# Editing an antibody Fv against Immunity protein 53

Target, Immunity protein 53 from Streptosporangiaceae: MLQDRRRDAIRMLDESDRPHLYWHGVDDDGHVWLFETVIDDGGEYWPVRHAELGSDGLARRYSWSHLEDEHGFLAEGPIYPDDFGLNSLTAEEFGTLWDALSQ

Starting Fv: VH: QVQLQESGPGLVKPSETLSLTCAVSGHSISSGYFWGWIRQPPGRGLEWIGSIYRGGRTSTNPSLKSRATISVDTSKNQFSLKLNSVTAADTAVYYCARRKFPKPRLAYWGQGTLVTVSS VL: DIQLTQSPSFLSASVGDRVTIICRASQGGLATVAWYQQKPGKAPKLLIYASSRLQSGVPSRFSGSGSGTEFTLTISSLQPEDFATYYCQQSAKGLFTFGQGTKVEIK

The predicted pose of the binder on its target:
């Protein structure tokens, strides 16, 4: 029930006609991050998909159809790309990287 | 490993500026973290003051935005809070804290420092 | 503009009791909550994040649940060290918002 509500809310945002923006960056631990975000009415960037490549070399992907697994879960709050030093991607660039991490 | 320590005067006179510094050890402040201030009046709840990302966005509680300034000194590995025009209502324990990207939670807190506003 | 309201603000309980604290957000959405425990004279300690996930080193008697506008913290069997004040917290619009707190005292 509670996971169904979160799934439905993220899916509705993902399937809306709001702009989708795509981001890429590396954190202080060398962890690689990819985000697909949708802008809400308040100007916040909400993750609808994200992927990460950890120092263990394993890729993990999350979306409304795969919210969580034994390794993690879809990012839980809005992100601020400029504050985190994320670089923008095109939808095509994101899609290529996303598909390369499918396994 | 990361440690946060607040410092500053324990007593501030009304109408003056409250100034606090948080020293960060065990980690660089110039990393991709948010550095925040929270306060707690005696016997009361927690109130978010604001945060800063090194070289980027600040976020400040709207109720304090006209009086509060948060800044970073990367050369000293410190961040600071200035709160102007204080009154007795600003008496509180002040905490500094760190938030790790992209997580919206506060896992690392300083021990807190009491600031009393009194004549 | 998000407000978090905790229920109850105060409760009296005995060791071994099951305790439930509710956090209600004024607006629903995708945001999750974190829960903190604070003992007198100490900084808050993170217990639960992402509404339901246990922070490392926190005893398994603590659990969290909820989404949208209503979130709960549950202590399955209250221990003497659990008498404290508990806060929920949410991040939205670049701001951290705390509930007013729930003080759990010995009966």

The target site combines acidic residues (Asp27, Asp28, Asp29, Glu76, Asp83) with hydrophobic surfaces: a cluster of Trp33, Phe35, Phe84 and Leu86, a patch around Ala9 and Trp46, and the loop residue Phe73.

Numbering is sequential along each chain, not by an antibody scheme. Each mutant is built from and compared with the reference, the best design so far. All structures, and all gains, losses and ties, are computed rather than measured.

## 1. Heavy-chain K100N and P102Y, light-chain K93H

What do these CDR-H3 and CDR-L3 edits do together?

Prediction: The mutant scores below the reference. Originally, heavy-chain Lys100 forms a salt bridge with target Asp29, heavy-chain Pro102 rests against target Trp33, and light-chain Lys93 contacts target Glu44. The mutant cannot be placed reliably, and no single edit can be blamed.

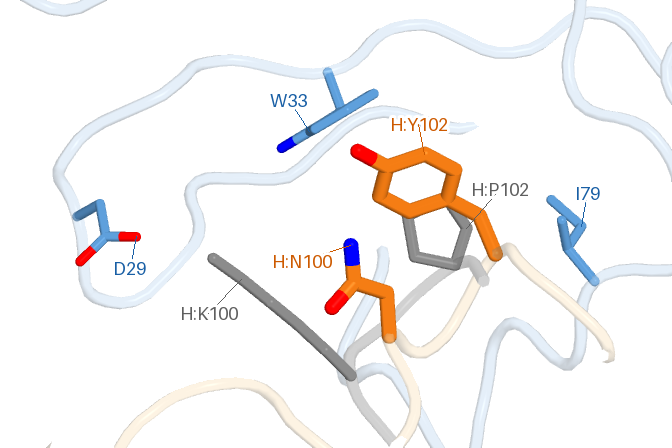
Heavy-chain P102Y and K100N, old side chains gray and new orange, with target Asp29, Trp33 and Ile79 in blue. Dashes in these pictures mark polar contacts in a single prediction; the text goes by what most predictions agree on, which may be fewer bonds.

## 2. Light-chain L30D

How does aspartate fare at this CDR-L1 position?

Prediction: Predicted affinity falls. The leucine lies against target Ala9, Ile10 and Trp46. The new pose is uncertain, but burying a carboxylate on this nonpolar patch is probably costly.

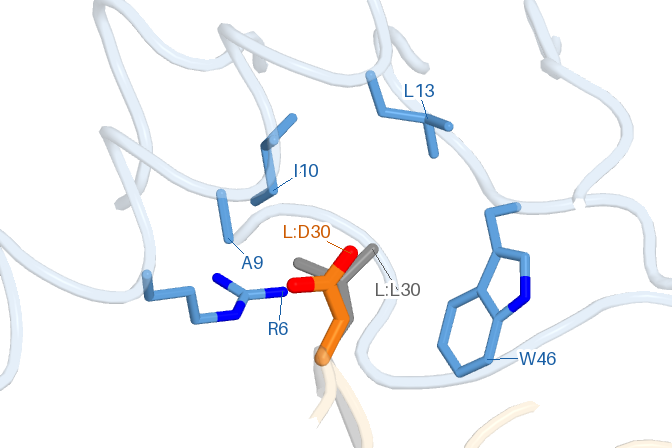
Light-chain L30D, overlaid on the earlier pose, with target Ala9, Ile10 and Trp46.

## 3. Heavy-chain P102G

What if this CDR-H3 proline becomes glycine?

Prediction: The mutant underperforms in silico. No dependable pose emerges. Glycine lacks the ring that meets target Trp33, and it may also loosen the loop.

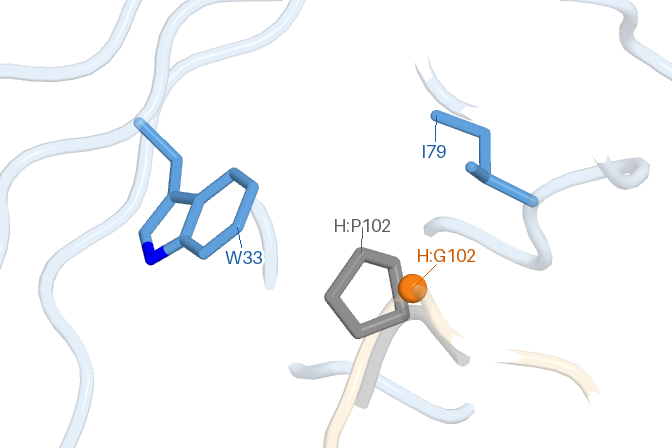
Heavy-chain P102G with target Trp33 and Ile79.

## 4. Heavy-chain P102W

What about tryptophan at the same position?

Prediction: The predicted effect is negative, and the placement is again unresolved. Since neither a tiny nor a bulky replacement matches proline, its backbone constraint or its fit against target Trp33 probably matters.

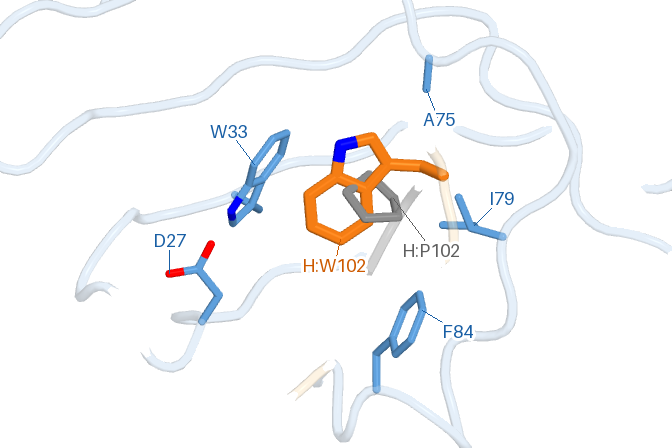
Heavy-chain P102W with target Trp33, Ile79 and Phe84.

## 5. Heavy-chain R57K

What follows from exchanging one cation for another in CDR-H2?

Prediction: The mutant scores about level with the reference and is not kept. Lysine still touches target Asp83 but loses arginine's salt bridge to it, while light-chain Thr32 leaves target Glu76. That bridge appears dispensable here.

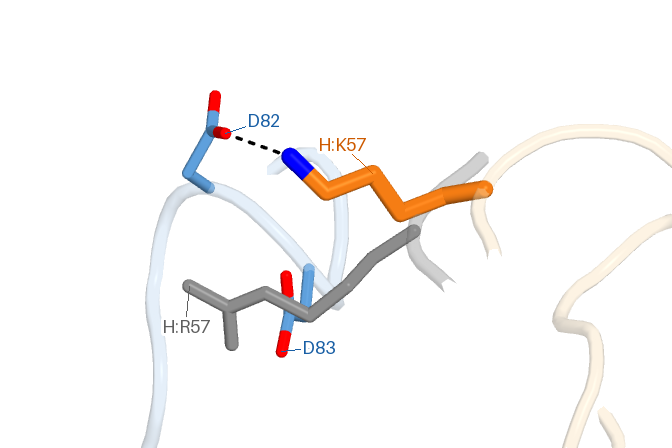
Heavy-chain R57K, the old binder overlaid on the new pose, with target Asp82 and Asp83.

## 6. Heavy-chain K100R and K103R, light-chain G94R

How do these arginines in CDR-H3 and CDR-L3 affect the design?

Prediction: Predicted affinity rises sharply, and this mutant becomes the reference. The salt bridge from heavy-chain position 100 moves from target Asp29 to Asp27. Heavy-chain Lys103 has no stable contact, whereas Arg103 pairs with target Glu76, lies against target Phe73 and hydrogen-bonds to its backbone. Light-chain Arg94 keeps glycine's backbone hydrogen bond to target Tyr80, adding packing against Tyr80 and Asp83 and a salt bridge to the latter.

Arginine's flat, charged tip plausibly suits acids flanked by aromatic rings, although the credit belongs to the edits jointly.

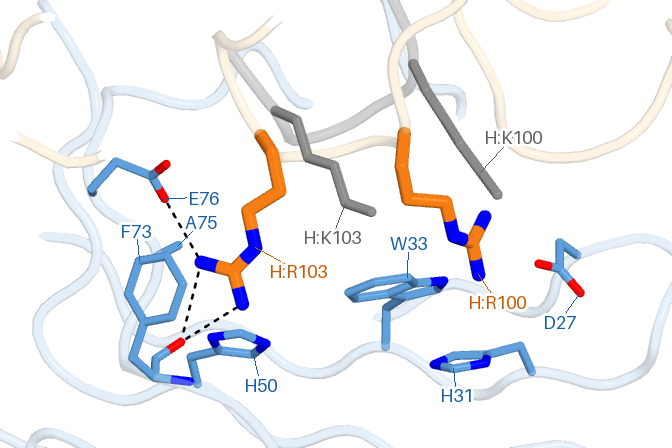
Heavy-chain K103R and K100R with target Asp27, Phe73 and Glu76.

## 7. Heavy-chain Y53S

What happens when serine replaces this CDR-H2 tyrosine?

Prediction: The predicted effect is neutral, so the reference stands. Tyrosine's packing against target Phe84 gives way to a glancing contact with Asp83, and heavy-chain Arg100 loses its bridge to target Asp27. Neither lost contact seems essential.

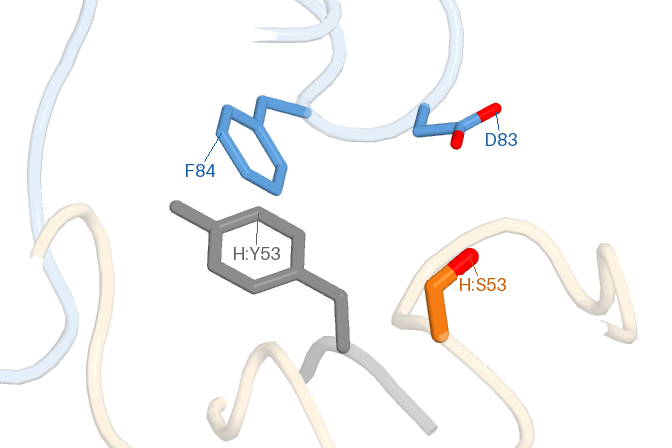
Heavy-chain Y53S with target Asp83 and Phe84.

## 8. Heavy-chain S31G

How does the design respond to glycine here in CDR-H1?

Prediction: The modelled interaction gets stronger, and the edit is carried forward. Serine only grazes target Asp28 and Asp29; glycine grazes these and Asp27. Elsewhere, heavy-chain Arg57 reaches target Gly85, light-chain Ala31 and Ser52 meet target Trp46 and Leu2 respectively, and light-chain Thr32 leaves target Glu76. The local contacts do not explain the gain, though glycine may let the Fv settle differently.

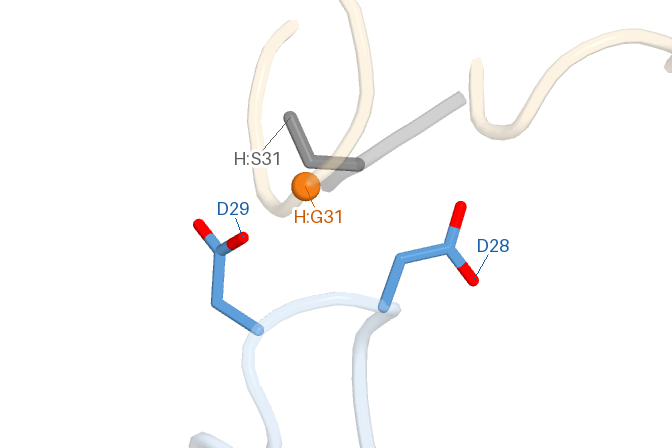
Heavy-chain S31G with target Asp28 and Asp29.

## 9. Light-chain L30M

How does methionine compare with leucine in CDR-L1?

Prediction: It scores below the reference. Methionine keeps target Ala9 and Trp46 but trades Leu13 for Ile10, and light-chain Ala31 loses target Trp46. Leucine's branched shape may matter as well as its hydrophobicity.

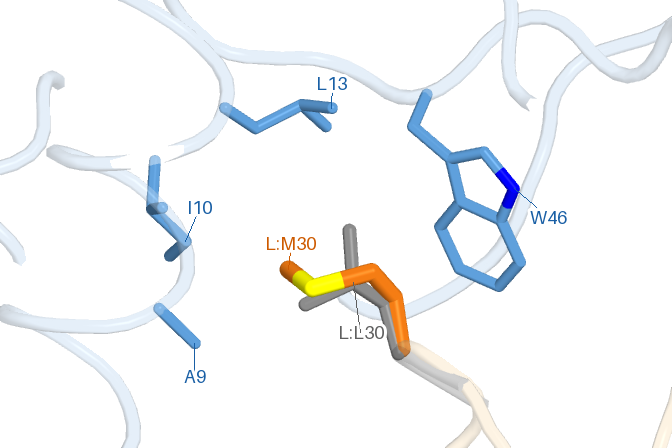
Light-chain L30M with target Ala9, Ile10, Leu13 and Trp46.

## 10. Heavy-chain S30G

What does another glycine in CDR-H1 do?

Prediction: Predicted affinity holds roughly steady, and serine stays. Serine brushes target Asp28 and Asp29, and glycine only Asp28, suggesting a peripheral position. Light-chain Ala31 again loses target Trp46.

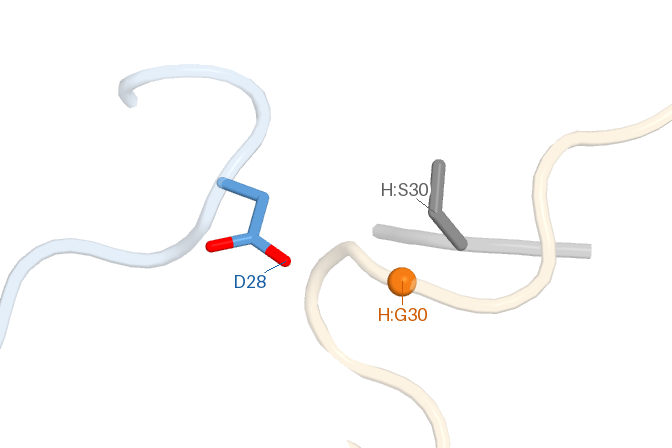
Heavy-chain S30G with target Asp28.

## 11. Heavy-chain G32Y

What if a CDR-H1 glycine becomes tyrosine?

Prediction: The modelled interaction is essentially unchanged, and the edit is not adopted. The backbone hydrogen bond shifts from target Asp29 to Asp27, and tyrosine lies against target Asp27, Trp33, Phe84 and Leu86. Other contacts come and go: heavy-chain Arg57, for example, gains a bridge to target Asp83 but leaves Gly85. Extra packing need not bring a net benefit.

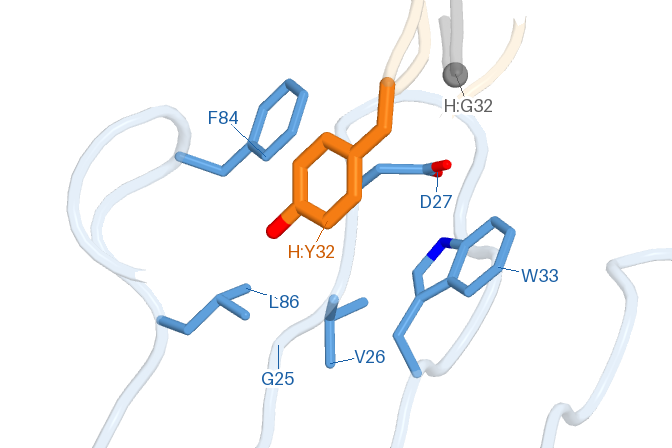
Heavy-chain G32Y with target Asp27, Trp33, Phe84 and Leu86.

## 12. Heavy-chain Y33M

How does methionine fare at the next CDR-H1 position?

Prediction: The mutant outperforms the reference in silico and replaces it. Tyrosine hardly reaches target Asp29, whereas methionine sits against target Phe84 and makes a backbone hydrogen bond to Asp28. Heavy-chain His27 also engages target Asp28, although heavy-chain Arg54 loses its salt bridge there. The slimmer, flexible side chain may help CDR-H1 fit against the acidic loop.

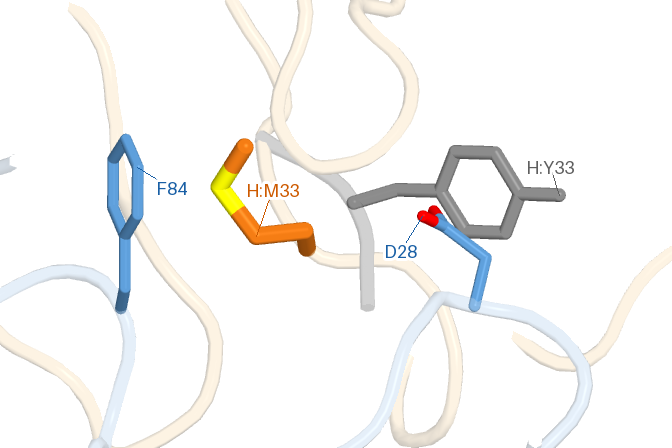
Heavy-chain Y33M, the old binder overlaid on the new pose, with target Asp28 and Phe84.

## 13. Heavy-chain F101K

What does another positive charge in CDR-H3 bring?

Prediction: The modelled interaction gets weaker. Lysine gains salt bridges to target Asp27 and Asp29 and still touches Trp33, but it gives up phenylalanine's contacts with target Phe35, Phe84 and Leu86. Covering this hydrophobic cluster appears to be worth more than the added charge pairs.

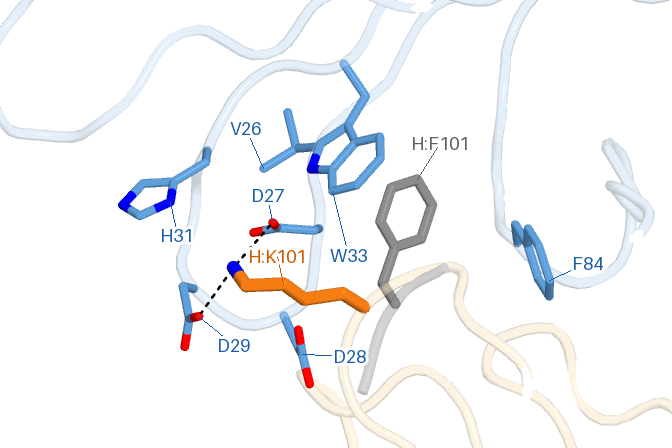
Heavy-chain F101K with target Asp27, Asp29, Trp33 and Phe84.

## 14. Heavy-chain R103A

What happens with alanine at this CDR-H3 position?

Prediction: Predicted affinity falls steeply. Alanine touches target Phe73 and Glu76, but cannot reproduce arginine's hydrogen bond to the former or salt bridge to the latter. Heavy-chain Met33, Arg100 and Phe101 also lose contacts with target Asp28, so the arginine may anchor the wider interface. This comparison does not isolate its advantage over the original lysine.

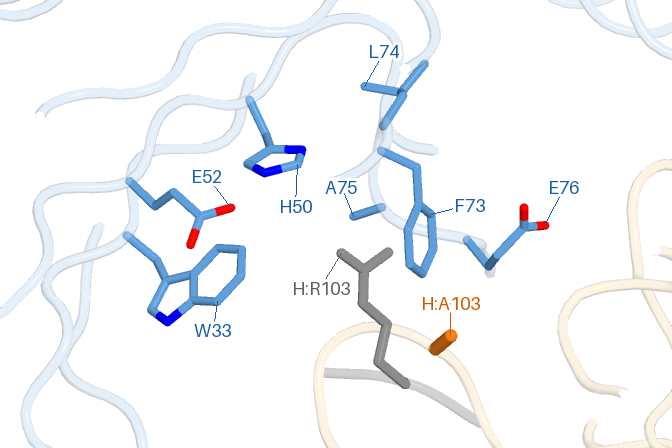
Heavy-chain R103A with target Phe73 and Glu76.

## 15. Light-chain L30S

How does a small polar residue fare here in CDR-L1?

Prediction: The mutant scores far below the reference. Serine retains target Trp46 but loses leucine's packing against target Ala9 and Leu13 and its backbone hydrogen bond to Arg6. It is probably too short and polar to cover this helix face.

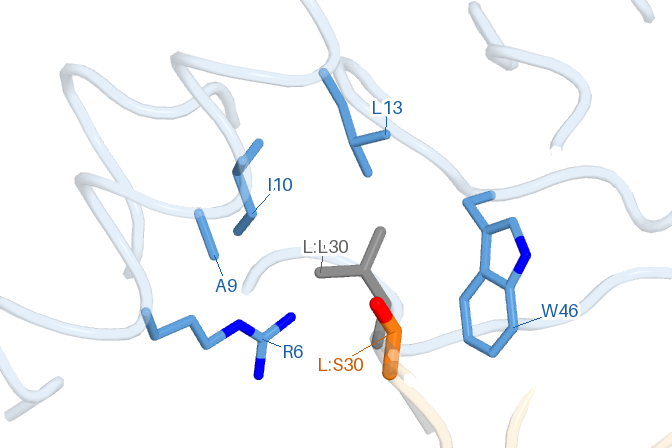
Light-chain L30S with target Arg6, Ala9, Leu13 and Trp46.

## The final design

The best design carries heavy-chain S31G, Y33M, K100R and K103R with light-chain G94R. It scores far above the start, and its interface is predicted with confidence.

Final Fv: VH: QVQLQESGPGLVKPSETLSLTCAVSGHSISGGMFWGWIRQPPGRGLEWIGSIYRGGRTSTNPSLKSRATISVDTSKNQFSLKLNSVTAADTAVYYCARRRFPRPRLAYWGQGTLVTVSS VL: DIQLTQSPSFLSASVGDRVTIICRASQGGLATVAWYQQKPGKAPKLLIYASSRLQSGVPSRFSGSGSGTEFTLTISSLQPEDFATYYCQQSAKRLFTFGQGTKVEIK

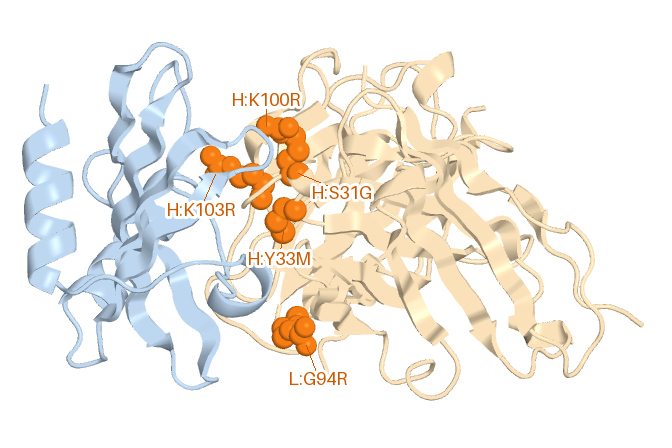
The final complex, target pale blue and binder pale orange, with side chains that differ from the start as orange spheres.

## What this target wants

The predictions favor well-fitted hydrophobic residues: light-chain Leu30 against target Ala9, Leu13 and Trp46, and heavy-chain Phe101 and Pro102 against target Trp33, Phe35 and Phe84.

They also favor arginine where acids adjoin aromatic rings. The clearest case is heavy-chain Arg103 at target Glu76 and Phe73; heavy-chain Arg100 and light-chain Arg94 are supported only as part of a combined change. Near the target's Asp28 loop, heavy-chain Gly31 and Met33 each help, while the replacements tried at heavy-chain positions 30, 32, 53 and 57 make little difference.

The predictions argue against trading heavy-chain Phe101 for lysine, trimming heavy-chain Arg103 to alanine, or replacing heavy-chain Pro102 with glycine or a large aromatic. At light-chain position 30 they disfavor acidic and small polar residues, and even methionine.